Changing a minibinder against a peptidyl-prolyl cis-trans isomerase

The target, a peptidyl-prolyl cis-trans isomerase from Gammaproteobacteria: MNIKYPALILCAILAQSPLTATAFTHTPTHSTTSGLTYRIIQDGHGKKPALHDEVEILFTSYNAKGEVLEGTLNGVPVILPVSEMFTGLKESLLLMPVGATYEFDIPTHLGYQEEGKSGRQAAKYRIELLRINP

The starting binder: MFPNSIVLQYHLFKIKKKAKRKLENGEVKSKSEREDLEKIIELIDKLMELMKKENSEEIMEEFEKAFEEMMELIKKVGFPEEEENLMKLV

Backbone model:
Amino acid sequence: MNIKYPALILCAILAQSPLTATAFTHTPTHSTTSGLTYRIIQDGHGKKPALHDEVEILFTSYNAKGEVLEGTLNGVPVILPVSEMFTGLKESLLLMPVGATYEFDIPTHLGYQEEGKSGRQAAKYRIELLRINP
Amino acid sequence: MFPNSIVLQYHLFKIKKKAKRKLENGEVKSKSEREDLEKIIELIDKLMELMKKENSEEIMEEFEKAFEEMMELIKKVGFPEEEENLMKLV
Repeated sequence: MNIKYPALILCAILAQSPLTATAFTHTPTHSTTSGLTYRIIQDGHGKKPALHDEVEILFTSYNAKGEVLEGTLNGVPVILPVSEMFTGLKESLLLMPVGATYEFDIPTHLGYQEEGKSGRQAAKYRIELLRINP
Repeated sequence: MFPNSIVLQYHLFKIKKKAKRKLENGEVKSKSEREDLEKIIELIDKLMELMKKENSEEIMEEFEKAFEEMMELIKKVGFPEEEENLMKLV
């Protein structure tokens, strides 16, 4: 996903309506008991991945300033084994139904961890889940 | 130290699957190639574990060594597209 074309801009093409998707872009922030927070940008209706599944996604990651760090910028999805992802990303993927686009804020304690060390990195991802076990 | 990269993990995962498929399907030309493919899988597993850890000079050095060794083996077993994809990231 690239920031040049946010979902809000697509909805703004329908600018003839005062109740465009722009008016509904303030979505509730959800929290898990682990401290992961997320917003549902576009909900899905399919199944959610299980731990041993592979997922096909489009994604963008961001720094604290909101700048893009990496992503599927050419629109070509990547396929990832859920069980091999770091804790916060693994939890994030397990929450999403197929067809959804979620935005996750991963706190530092769910980032990379090494015993006896501090300095884990908080992360922000926007993820569109396309398929499970493609 | 390589940054934590989902795209790098994707390419490593694809290579691991290709190596496993060749081993399972009997597409291996020699005992030497079999050993090389098994080592590639081992190194990819190591790289994936290292990517989950916080940065340190020791982790970065271990990662770079494993990555270089994996790249040499990928070249040896004839995975040129996979080699090119990884070189674009680093």

All structures and outcomes here were computed, and none was measured in an assay.

The first step put asparagine in place of the binder's Phe13 and phenylalanine in place of its Met48. Phe13, on the first helix, had rested against the target's Glu54, Ile79, Leu80 and Pro81, while Met48, on the second, only grazed target Glu84. In predicted binding, the variant was far inferior to the parent sequence, the best design so far. It had no reliable pose. Losing a ring from a largely nonpolar patch was a plausible cause, but the two changes could not be separated.

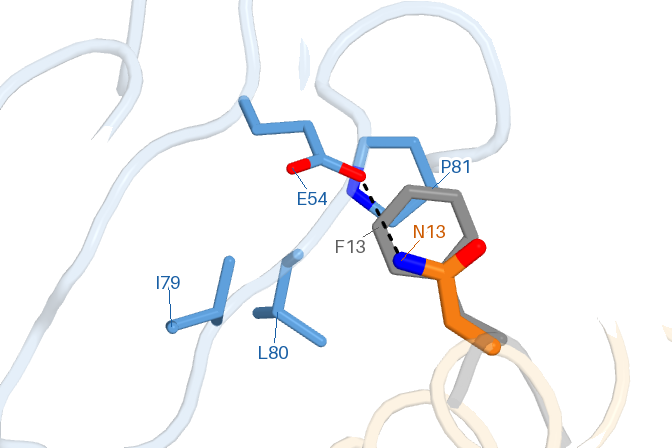
Asparagine in place of Phe13 near target Glu54, Ile79, Leu80 and Pro81, with the old side chain gray, the new one orange and the target's residues blue. Throughout, dashed lines are the polar contacts of just the one model drawn; the text counts only contacts that most of the models share.

Next came aspartate in place of the binder's own Glu54, a loop residue lying against target Gln113, Glu114, Lys117 and Gly119. Predicted binding was on par with the parent, which was retained. The shorter acid traded that packing for a hydrogen bond to Gln113, perhaps a roughly even exchange.

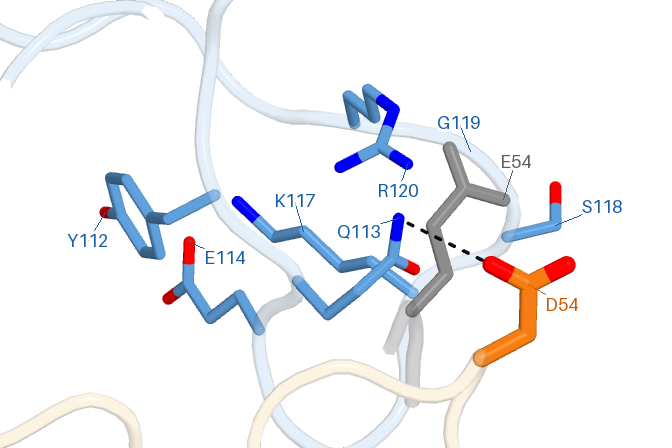
Aspartate in place of binder Glu54, with target Gln113, Glu114, Lys117 and Gly119.

The third step combined lysine in place of Ser5 with leucine in place of Tyr10. The serine, just before the first helix, had hydrogen-bonded to target Glu70, and the tyrosine had covered target Val78 and Ile79. Carrying both changes, the binder was predicted to be much weaker. The complex could not be modelled with confidence, and either loss might have been responsible.

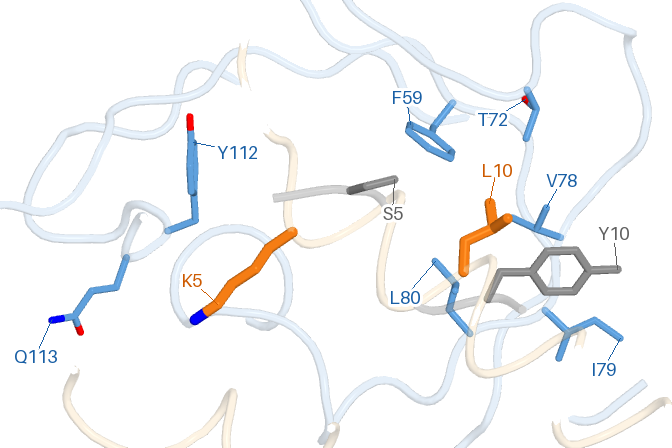
Lysine in place of Ser5 and leucine in place of Tyr10, with target Phe59, Val78, Ile79 and Leu80.

Serine was then tried in place of Gln9, which brushed target Leu80, Glu84, Met85 and Tyr112 from the first helix. The variant presumably bound about as well as the parent, by prediction, and was not kept. Ser9 still skimmed Leu80 and Met85, while binder Lys52 moved from target Glu84 to Phe86. The glutamine had apparently contributed little.

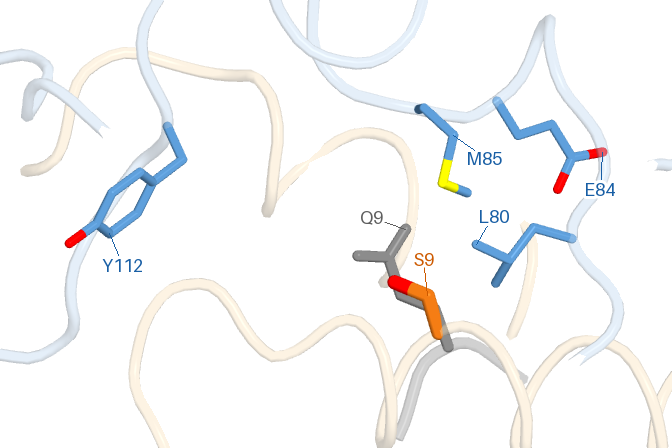
Serine in place of Gln9, with target Leu80, Glu84, Met85 and Tyr112.

The fifth step put tyrosine in place of Ser5 and asparagine in place of Ile6. Beside the serine's bond to target Glu70, Ile6 had nestled among target Phe59, Leu80, Leu89 and Tyr125, with its backbone also bonded to Glu70. Modelled binding was looser, and no dependable pose emerged. An amide would be poorly suited to that greasy pocket, though the bulky tyrosine may have shared the blame.

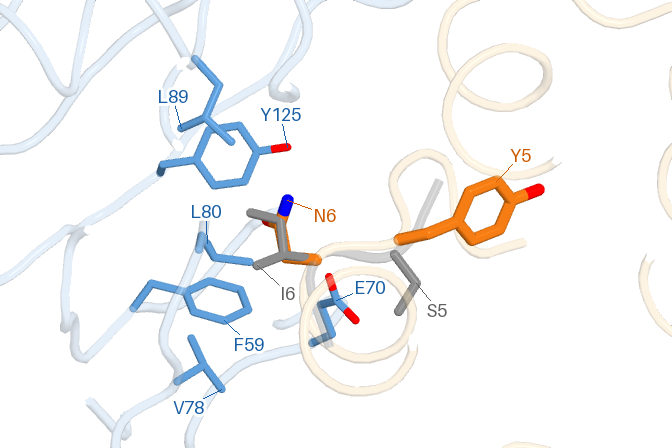
Tyrosine in place of Ser5 and asparagine in place of Ile6, laid onto the earlier design's pose, with target Phe59, Glu70, Leu80, Leu89 and Tyr125.

The following step put leucine in place of the same pocket-filling Ile6 and lysine in place of Asn55, a loop residue just within reach of target Lys117. With these, the binder was predicted to be stronger, and it became the parent sequence. Leu6 kept the isoleucine's partners, and Lys55 made no lasting contact. The pose shifted, giving binder Val7 a backbone hydrogen bond to target Glu70. Leucine's different branching may have seated the helix better, but neither change was tested alone.

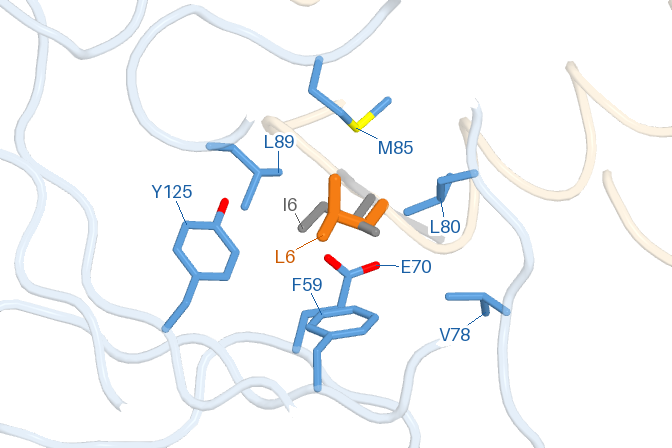
Leucine in place of Ile6, with target Phe59, Glu70, Leu80, Leu89 and Tyr125.

Lysines then went in place of Ser5, still bonded to target Glu70, and Leu8, which only grazed that glutamate. The predicted binding was far inferior to the new parent's. The pose moved, with Lys5 holding Glu70 through a backbone hydrogen bond and Lys8 finding no steady partner. Simply placing positive charges near this acid did not seem to be enough.

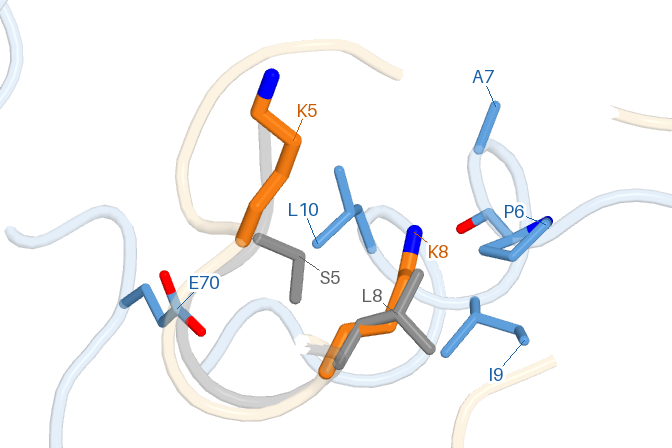
Lysine in place of both Ser5 and Leu8, with the old binder laid onto the new pose and target Pro6, Ala7, Ile9, Leu10 and Glu70 drawn.

The eighth step took asparagine in place of Phe13 by itself. In this parent the ring lay on target Glu54, Ile79 and Pro81. The computed result was looser binding. Asn13 hydrogen-bonded to Glu54 and still met Pro81, but it no longer covered Ile79, and binder Val7 lost its backbone bond. A small polar group apparently could not make up for the ring's broad surface.

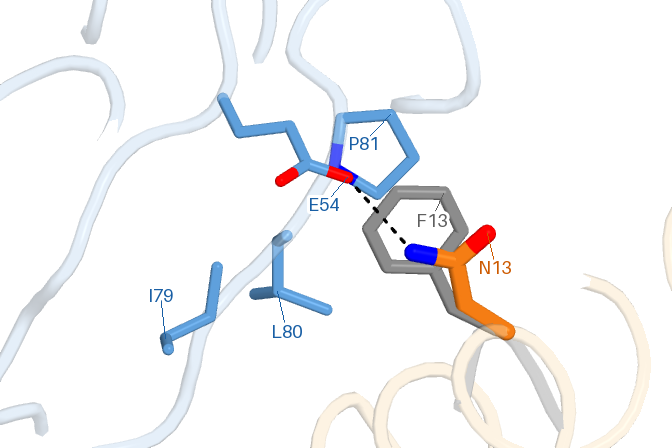
Asparagine in place of Phe13, with target Glu54, Ile79, Leu80 and Pro81.

Arginine was next tried in place of Lys52, at the end of the second helix, where the lysine now made only glancing contact with target Glu84, Met85, Tyr112 and Gln113. Carrying it, the binder was predicted to be stronger, and the change was carried forward. In a shifted pose, Arg52 formed a salt bridge with Glu84, hydrogen-bonded to that residue's backbone, and lay against Met85 and Phe86. Binder Glu54 also reached target Arg120. The long side chain and flat guanidinium probably allowed charge pairing, hydrogen bonding and packing all at once.

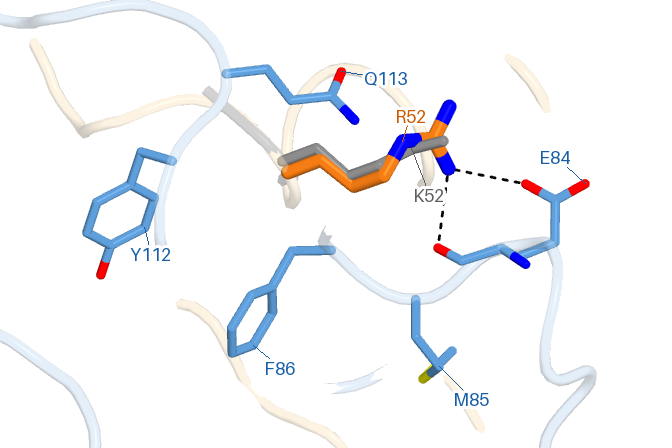
Arginine in place of Lys52, with target Glu84, Met85, Phe86, Tyr112 and Gln113.

Threonine in place of Arg52 then altered the residue that gripped target Glu84, Met85 and Phe86. This variant was inferior to the parent in predicted binding. Thr52 kept only the contact with Phe86, presumably lacking the reach and charge for the rest. Binder Lys16 picked up a salt bridge to Glu84, which evidently did not compensate.

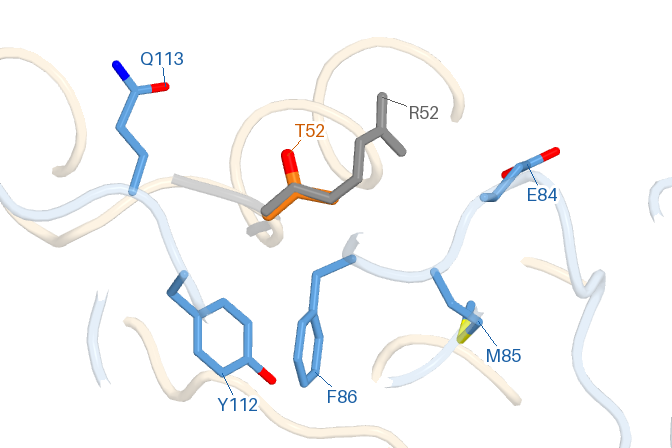
Threonine in place of Arg52, with target Glu84, Met85 and Phe86.

The eleventh step put leucine alone in place of Tyr10, the ring over target Val78 and Ile79. Binding was predicted to be far looser, and the binder had no trustworthy pose. Since leucine is itself hydrophobic, this stretch of target strand seemed to need the size or flatness of a ring. The change could by itself have accounted for the third step's result.

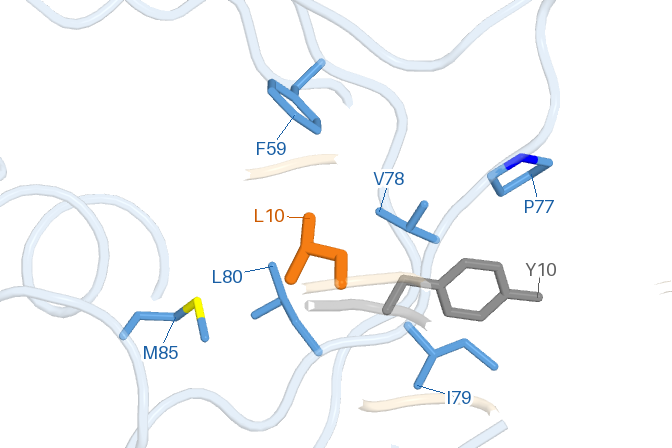
Leucine in place of Tyr10, with target Pro77, Val78, Ile79 and Leu80.

Glutamine followed in place of Arg52, again at the site formed by target Glu84, Met85 and Phe86. With it, the binder was expected to be weaker. Gln52 preserved the hydrogen bond to the Glu84 backbone but neither the salt bridge nor the packing, suggesting that arginine's advantage went beyond that bond.

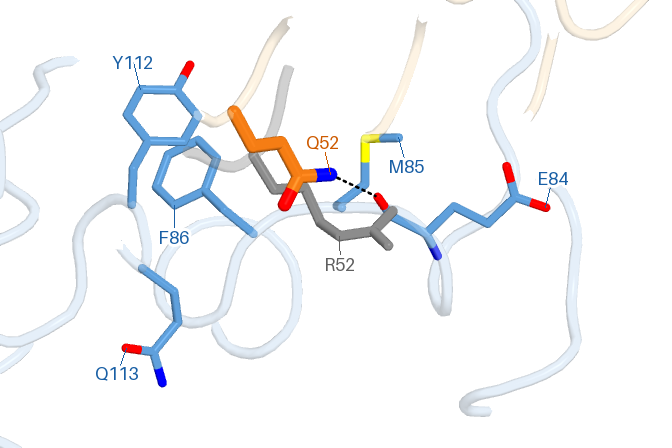
Glutamine in place of Arg52, with target Glu84, Met85 and Phe86.

The next step paired proline in place of that same Arg52 with alanine in place of Glu58, a third-helix residue with no regular target contact. In modelled binding, the pair was far inferior to the parent. Pro52 merely brushed target Tyr112 and Gln113, and Ala58 stayed clear of the interface. Proline removed the arginine's interactions and may have distorted the helix end, although a contribution from the alanine could not be excluded.

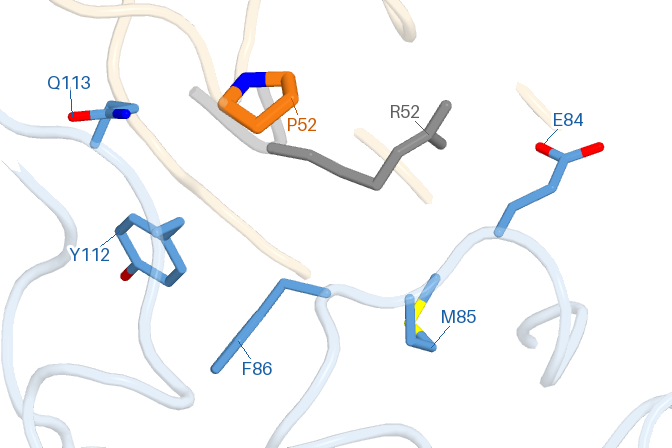
Proline in place of Arg52, with target Glu84, Met85, Phe86, Tyr112 and Gln113.

Asparagine in place of Gln9 was then combined with phenylalanine in place of Tyr10. The glutamine had skimmed target Leu80, Glu84 and Met85, and the tyrosine had covered Val78 and Ile79. Predicted binding was on par with the parent, which stayed. Asn9 settled against Met85 and Phe10 kept the tyrosine's partners, while binder Val7 let go of target Glu70. The ring at position 10 probably mattered more than its hydroxyl.

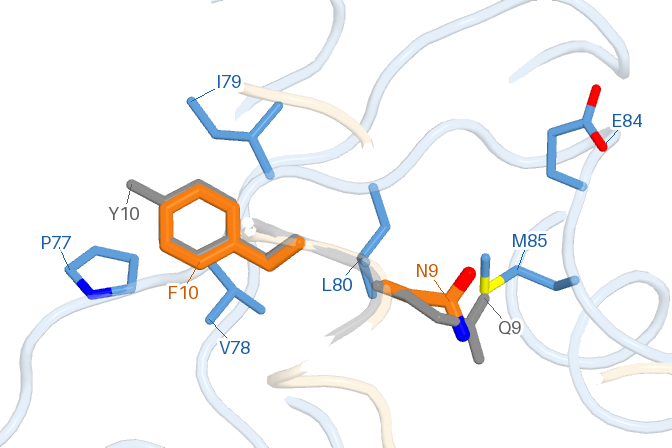
Asparagine in place of Gln9 and phenylalanine in place of Tyr10, with target Val78, Ile79, Leu80 and Met85.

The fifteenth step put phenylalanine alone in place of Met48, which by now leaned on target Glu84. Carrying it, the binder was predicted to be stronger, and this became the parent sequence. Phe48 leaned on the same glutamate, and binder Glu54 lost its packing against target Arg120, so the contacts did not explain the gain. A stiffer, broader side chain may simply have fitted better. This pointed to Asn13 as the likelier liability in the first step, though the parent had changed since then.

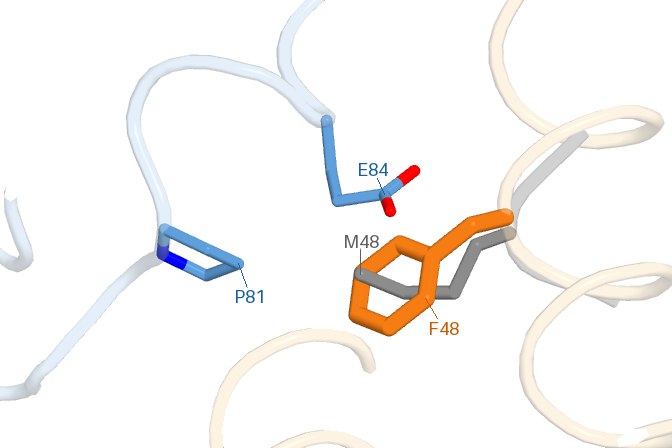
Phenylalanine in place of Met48, with target Pro81 and Glu84.

Valine in place of Leu6 came next, together with tyrosine in place of Phe13. The leucine had filled the pocket of target Phe59, Leu80, Leu89 and Tyr125, and the phenylalanine had lain on target Glu54, Ile79, Leu80 and Pro81. Computed binding was inferior to the parent's. Tyr13 kept those partners and added a hydrogen bond to Glu54, whereas Val6 fell short of Leu89 and Tyr125. An underfilled pocket was the more likely cause, though it was not isolated.

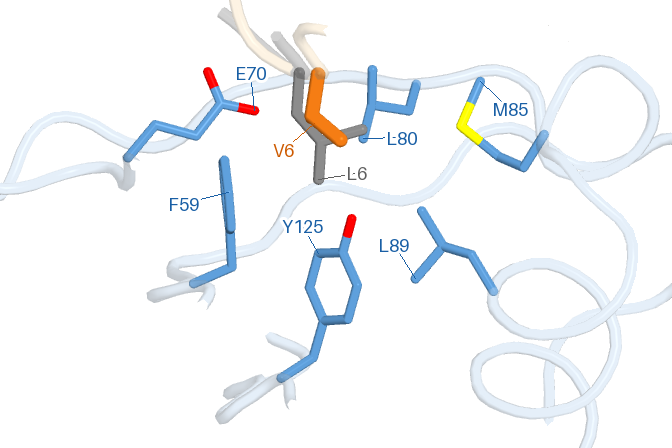
Valine in place of Leu6, with target Phe59, Leu80, Leu89 and Tyr125.

Another step put isoleucine in place of Leu6 in that pocket, and glutamine in place of Tyr10 over target Val78 and Ile79. Binding was predicted to be much looser. Ile6 reached all the leucine's partners, but Gln10 touched only Val78. Elsewhere, binder Val7 came off target Phe59 and Arg52 came off Phe86. The missing ring probably did most of the harm, as with leucine at position 10, although the return to isoleucine may have added to it.

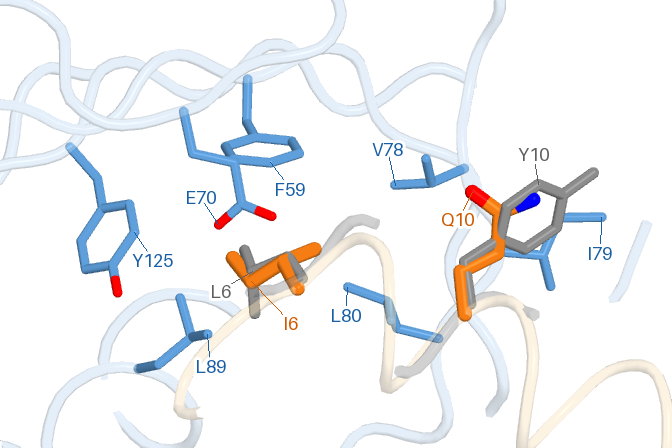
Isoleucine in place of Leu6 and glutamine in place of Tyr10, with target Phe59, Val78, Ile79, Leu80, Leu89 and Tyr125.

Asparagine in place of Lys16 was then tried with tyrosine in place of Lys53. Both lysines were peripheral, the first near target Glu84 and the second, in a loop, near Tyr112 and Gln113. With these changes, the binder was expected to be weaker. Asn16 had no stable partner, Tyr53 lay against target Gln113 and Glu115, and binder Val7 lost its backbone bond. Removing positive charge beside an acidic surface may have cost more than the new packing returned.

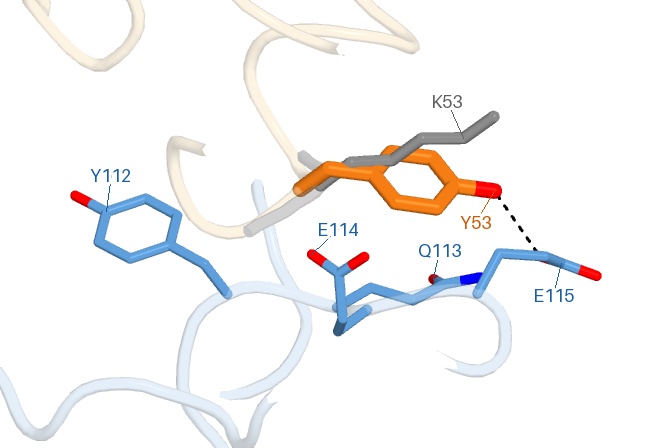
Tyrosine in place of Lys53, with target Tyr112, Gln113, Glu114 and Glu115.

The nineteenth step put arginine in place of Asn4, which both packed against and hydrogen-bonded to target Tyr112. In predicted binding the variant was on par with the parent and was not adopted. Arg4 kept the packing without the hydrogen bond, and the Val7 backbone bond to target Glu70 also went. Neither bond appeared essential.

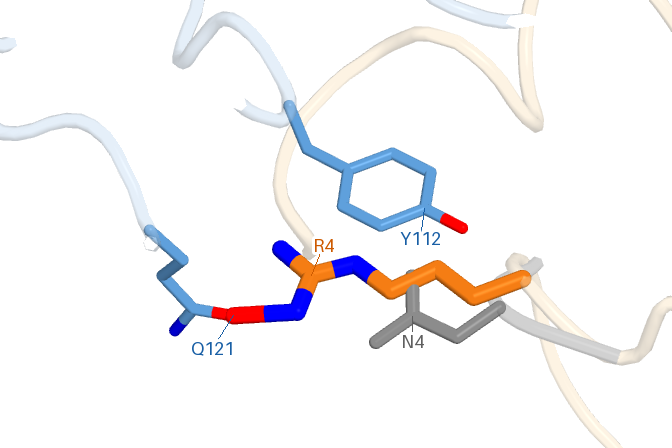
Arginine in place of Asn4, with target Tyr112 and Gln121.

The best design overall came from the fifteenth step, with leucine in place of Ile6, phenylalanine in place of Met48, arginine in place of Lys52 and lysine in place of Asn55. It was predicted to bind far better than the starting binder, with a confidently modelled interface.

Its sequence: MFPNSLVLQYHLFKIKKKAKRKLENGEVKSKSEREDLEKIIELIDKLFELMRKEKSEEIMEEFEKAFEEMMELIKKVGFPEEEENLMKLV

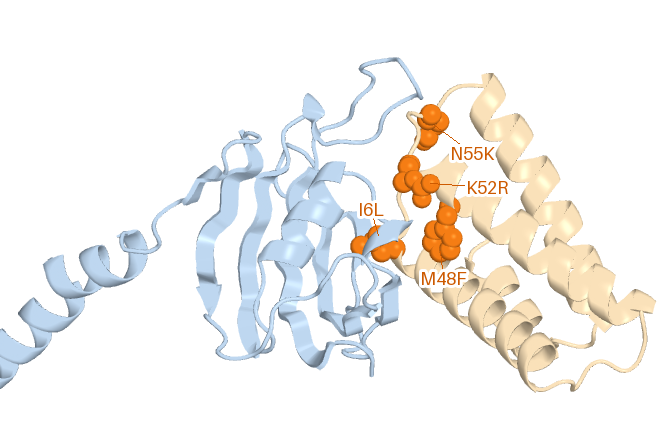
The whole final complex, with the target pale blue, the binder pale orange and the side chains that differ from the start as orange spheres.

The predictions favored a binder whose first helix laid nonpolar side chains on the target's strands. Position 6 did best with leucine, long enough to reach Leu89 and Tyr125 behind Phe59 and Leu80. Position 10 needed an aromatic ring over target Val78 and Ile79, apparently either tyrosine or phenylalanine, and position 13 preferred a ring against Ile79 and Pro81. On the second helix, the predictions favored phenylalanine at 48 beside target Glu84, and arginine at 52 to engage Glu84, Met85 and Phe86 together. Binder positions 4, 9 and 54 tolerated the polar replacements tried.

The models argued against small or polar residues at 6 and 13, losing the ring at 10, and shorter, uncharged residues at 52. Every variant that replaced Ser5, a partner of target Glu70, also fared worse, though always alongside another change. Throughout, a new hydrogen bond or salt bridge was not enough to rescue predicted binding once a well-fitted anchor had been lost.